The target is a redoxin domain-containing protein from Pseudomonadota.

Target sequence: MIKHNKPVTRHHLTALLLVLCTWLAGCGEQRFQAPMAQDFDLPLLDGSGSVRLSDLRGEVVYLSFWASWCIPCRQEMPHLQALWEEHRDQGFQVIGINVDDDPEAAMAFAREHGIEFPLVRDADRSVSKLYRVAGYPSHYIVGRDGRVHFSALGFTEDDALAVTVEVQTLLRGSADGAN

Starting minibinder sequence: MKFSQSQLFKEVYKIAKEKLKKYPDLDYDDDDLIEEVADEVMEELEERGIEYDPDDPYNYPKERFKRIIKYLIAQ

All structures and effects described here come from a prediction model, not from measurement, and real binding may differ.

The first variant carries Lys10→Leu in the binder's first helix, where the lysine lies against target Asp158 and forms a salt bridge with it. The swap is predicted to diminish binding. Leucine still touches Asp158 but cannot pair with its charge, which probably explains the setback; binder Lys70 also loses contact with target Thr169. The starting design remains the parent, the best design so far.

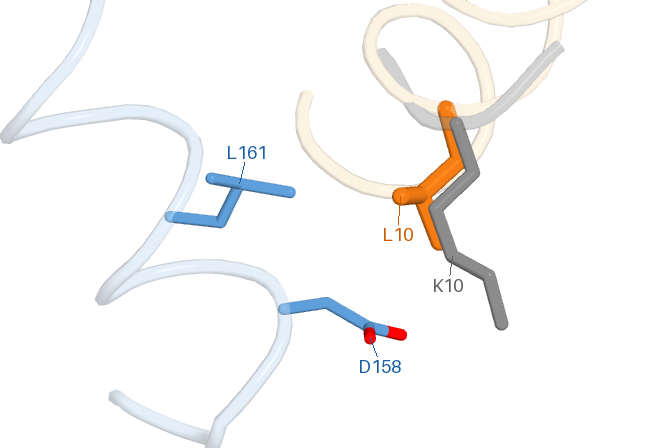
Lys10→Leu beside target Asp158 and Leu161, with the old side chain in gray, the new one in orange and target residues in blue. Dashes in these pictures mark polar contacts in a single prediction; the description keeps to bonds found in a majority of the models.

Phe3→Leu, Ser6→Tyr and Tyr60→Phe come together. Phe3 has no steady contact, Ser6 meets target Asp158 and Asp159, and Tyr60 rests on target Phe32. Predicted binding is about the same, and the parent stays. Tyr6 hydrogen-bonds to target His139 and spreads over a patch including Phe150, Ala152 and Val163, while Phe60 keeps the Phe32 contact. A broader footprint evidently need not be a better one.

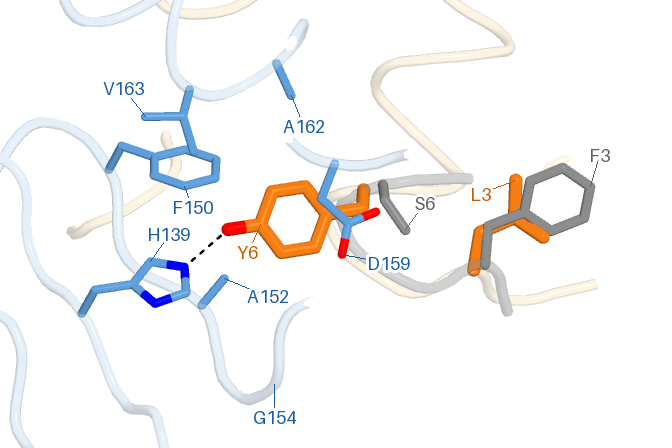
Ser6→Tyr and Phe3→Leu, with target residues including His139, Phe150, Ala152 and Asp159.

Tyr28→Lys replaces a binder loop residue that leans on target Arg172. The model predicts diminished binding, so tyrosine is retained. Lysine finds no steady partner, and binder Pro57 leaves target Pro35. An aromatic ring can lie favorably against arginine, whereas another positive charge is likely to be repelled.

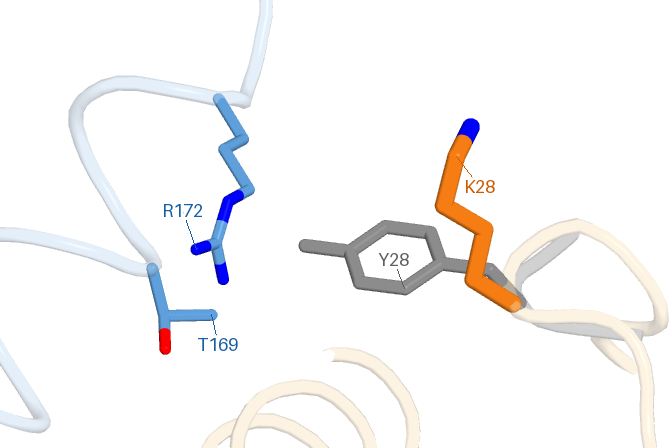
Tyr28→Lys near target Thr169 and Arg172.

Gln5→Asn shortens a first-helix side chain that touches target Ala152. Binding is predicted to diminish, and the swap is dropped. Asparagine hydrogen-bonds to the backbone of target Ser151, but binder Pro57, Asn59 and Lys70 lose their packing against the target. The shorter side chain may make its bond at the expense of the fit elsewhere.

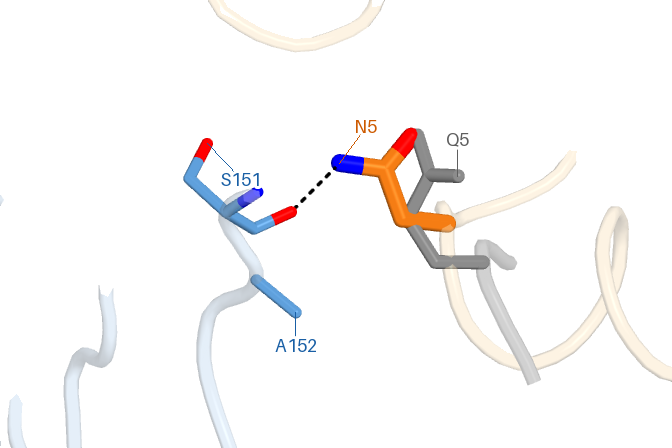
Gln5→Asn beside target Ser151 and Ala152.

The next variant pairs Glu63→Asp with Lys70→Pro in the binder's third helix, where Glu63 contacts target Phe32 and Lys70 contacts target Thr169. Together they are predicted to diminish binding sharply, and neither is kept. The model can no longer place the binder with confidence. Proline tends to disrupt helices and is the natural suspect, although the shorter aspartate may contribute.

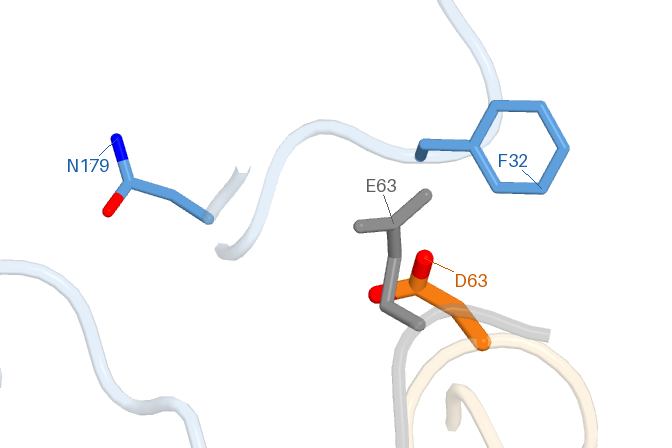
Glu63→Asp with target Phe32 and Asn179.

Ile68→Met alters a third-helix residue that only grazes target Val165. The prediction is for diminished binding, leaving the parent in place. Methionine makes the same marginal contact, so the interface offers no clear explanation; perhaps branched isoleucine supports the binder's own fold better.

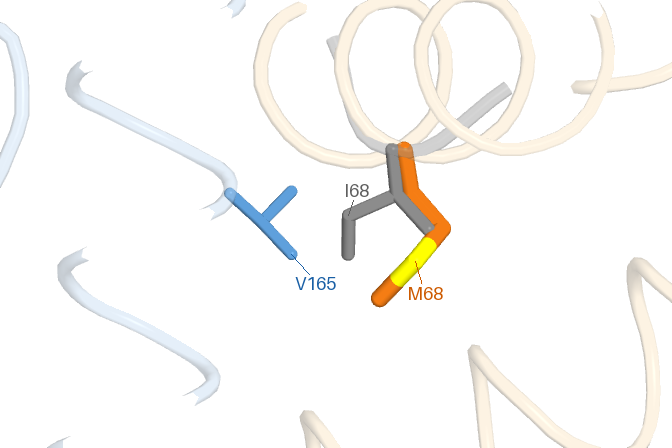
Ile68→Met near target Val165.

Tyr28→Trp returns to the loop position that faces target Arg172. This swap is predicted to boost binding, and the variant becomes the parent. Tryptophan keeps the arginine contact and also reaches target Thr169. Taken with the lysine result, this suggests that the site rewards a broad, uncharged aromatic face.

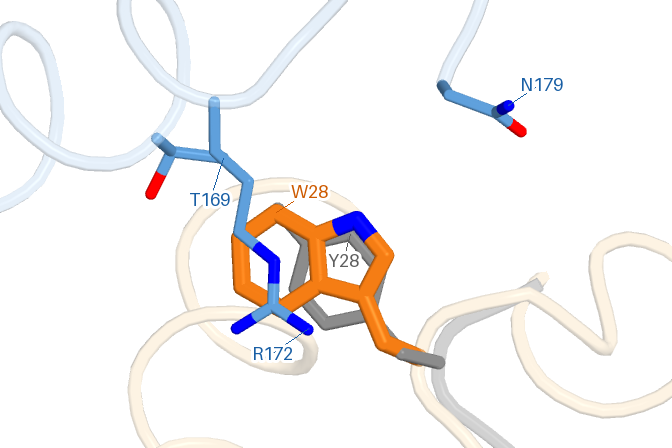
Tyr28→Trp with target Thr169, Arg172 and Asn179.

Phe9→Leu changes the first-helix residue that sits on target Leu161, Ala162 and Val165. Predicted binding is greatly diminished, and phenylalanine stays. No reliable bound arrangement emerges. Since leucine is also hydrophobic, this nonpolar patch on a target helix seems to need the ring's size and shape as well.

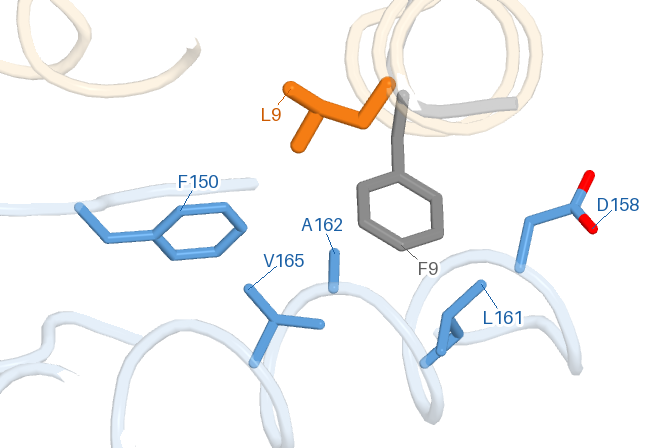
Phe9→Leu with target Phe150, Leu161, Ala162 and Val165.

Ser4→Thr and Val12→Leu, at positions without steady target contact, accompany Trp28→Tyr, at the residue spanning target Thr169 and Arg172. The combination leaves predicted binding essentially unchanged and is not adopted. Tyr28 touches only Arg172, and binder Tyr58 and Asn59 lose hydrogen bonds to the target backbone, while binder Ile68 settles onto target Val165. The other swaps may offset the smaller ring, but their effects cannot be separated.

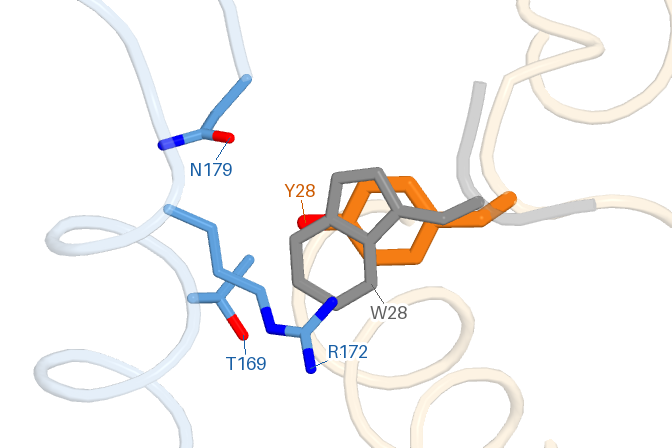
Trp28→Tyr with target Thr169, Arg172 and Asn179.

Another variant combines Asp31→Glu, Tyr52→Phe and Tyr60→Glu. Of the old residues, only Tyr60 steadily touches the target, at Phe32. Little change in binding is predicted, so the parent stands. Glutamate also lies against Phe32, suggesting that position 60 does not require a ring, at least alongside these swaps.

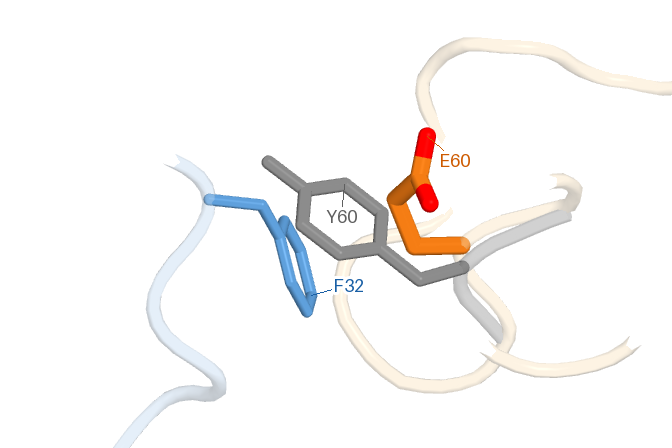
Tyr60→Glu beside target Phe32, with the old binder laid onto the new pose.

Lys10→Asn, Asn59→Tyr and Tyr71→Lys all involve interface residues. Lys10 pairs with target Asp158, Asn59 touches target Phe150 and hydrogen-bonds to the Ser151 backbone, and Tyr71 covers target Val165. The trio is predicted to diminish binding severely and is discarded. The binder's placement becomes uncertain. Removing a charge pair, crowding a polar contact and putting a charge against valine could each be responsible.

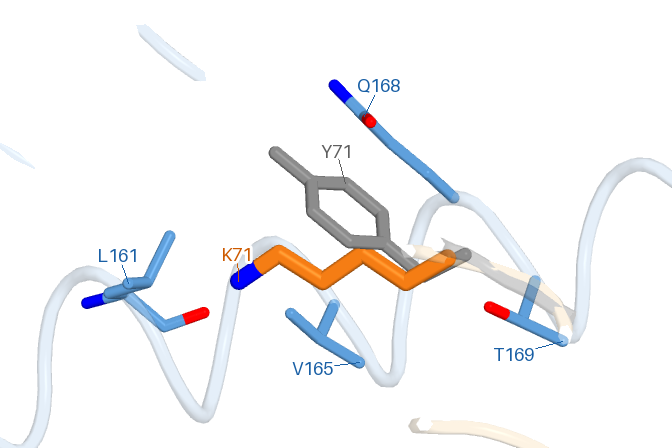
Tyr71→Lys with target Leu161, Val165, Gln168 and Thr169, the variant laid onto the parent's pose.

Val12→Leu, Val41→Thr and Asp55→Glu affect the binder's first helix, second helix and a loop, all at positions lacking steady target contact. A boost in binding is predicted, and all three pass into the new parent. The new residues make no steady contact either, and hydrogen bonds from binder Ser6 to target Asp159 and binder Tyr58 to target Phe150 disappear. The contacts do not explain the gain, which may arise within the binder's fold.

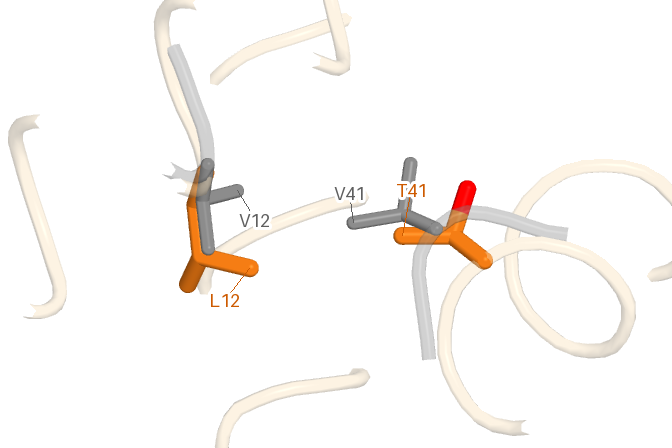
Val12→Leu and Val41→Thr, with the old binder laid onto the new pose and no target residue close enough to draw.

Asp31→Glu in the second helix is then paired with Asp56→Leu in a loop; neither aspartate steadily contacts the target. The pair is predicted to boost binding and is carried forward. Both replacements stay off the interface, but binder Gln5 gains a hydrogen bond to the backbone of target Ser151, and binder Tyr60 reaches target His149. Leu56 may reposition the neighboring binding loop, though it is never tested alone.

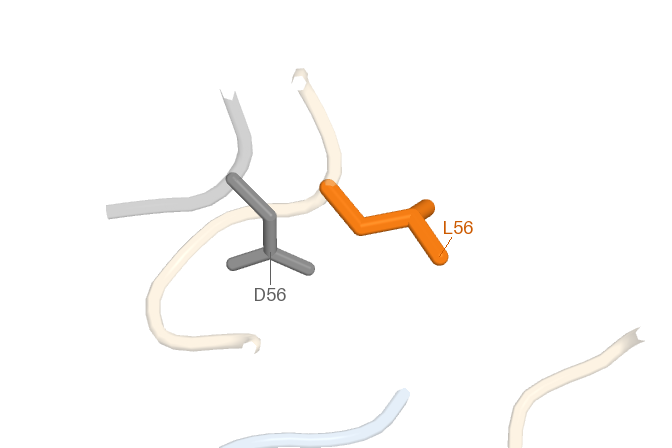
Asp56→Leu, with no target residue close enough to draw.

Ser6→Leu enlarges a residue that by now only brushes target Asp158 and Asp159. Predicted binding holds level, and serine is retained. Leucine makes fuller contact with both aspartates, but a nonpolar side chain probably gains little from an acidic surface.

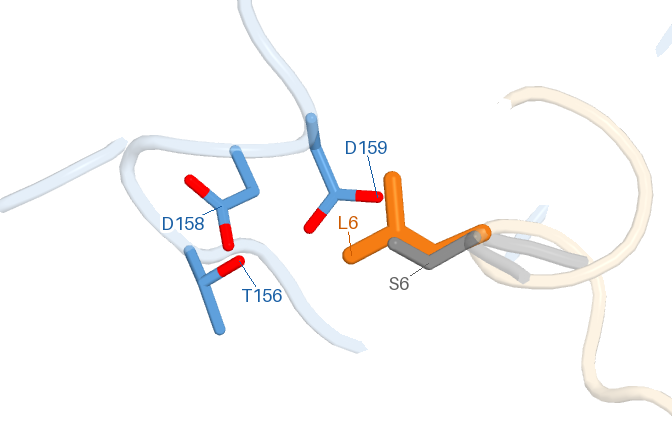
Ser6→Leu with target Thr156, Asp158 and Asp159.

Arg67→Tyr and Tyr71→Ser both lie in the third helix. Arg67 forms a salt bridge with target Glu166, hydrogen-bonds to the His149 backbone and lies along Thr169 and Leu170; Tyr71 covers target Leu161 and Val165. The model predicts greatly diminished binding, so the parent is kept. It finds no convincing way to seat the variant. Tyrosine lacks arginine's charge and serine offers little nonpolar surface, so either loss could matter.

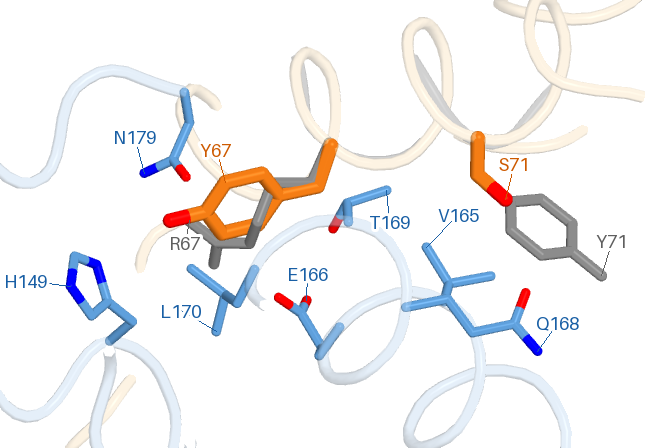
Arg67→Tyr and Tyr71→Ser with target His149, Val165, Glu166, Thr169 and Leu170, the variant laid onto the parent's pose.

Asp39→Glu lengthens a second-helix residue with no steady target contact. No appreciable change in binding is predicted, and the swap is not taken up. Glutamate keeps the charge and likewise stays clear of the target, which fits the neutral result.

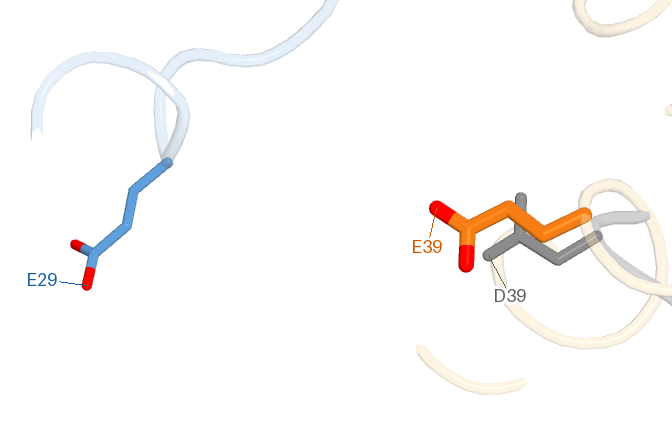
Asp39→Glu with target Glu29.

The best design overall carries Val12→Leu, Tyr28→Trp, Asp31→Glu, Val41→Thr, Asp55→Glu and Asp56→Leu. It is predicted to bind far better than the start, with a confidently modelled interface.

Final sequence: MKFSQSQLFKELYKIAKEKLKKYPDLDWDDEDLIEEVADETMEELEERGIEYDPELPYNYPKERFKRIIKYLIAQ

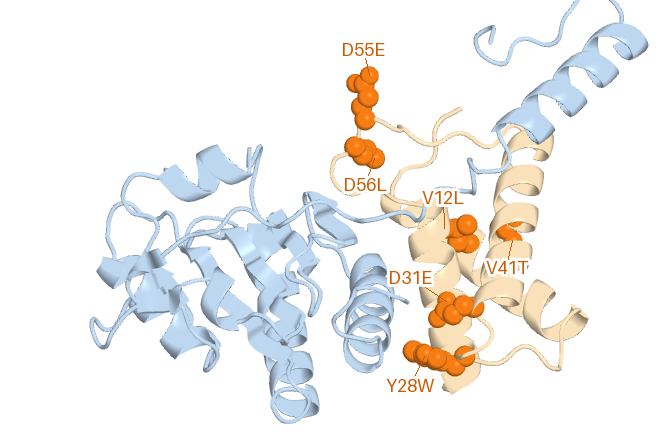
The final complex, with the target in pale blue, the binder in pale orange and side chains that differ from the start as orange spheres.

For this target, the predictions favor aromatic side chains along the helix running from Asp158 to Arg172. Binder Phe9 covers target Leu161, Ala162 and Val165, flanked by binder Tyr13 and Tyr71, while binder Trp28 spans target Thr169 and Arg172. Positive side chains meet the helix's acids: binder Lys10 pairs with target Asp158, and binder Arg64 and Arg67 with target Glu166. Single swaps support the choices at positions 9, 10 and 28; Arg67 and Tyr71 are changed only in combinations, and Tyr13 and Arg64 are untested.

On the neighboring target strand, binder Gln5, Pro57 and Arg67 hydrogen-bond to Ser151 or His149, and binder Tyr58, also untested, fills a patch including target Tyr140, Val148 and Phe150. Binder positions 6 and 60 appear tolerant, and swaps away from the interface can help indirectly. The predictions argue against shrinking Phe9 or Gln5, removing the charge of Lys10, placing lysine opposite target Arg172 and substituting methionine for Ile68. Less certainly, they discourage proline in the third helix and small or charged residues at position 71.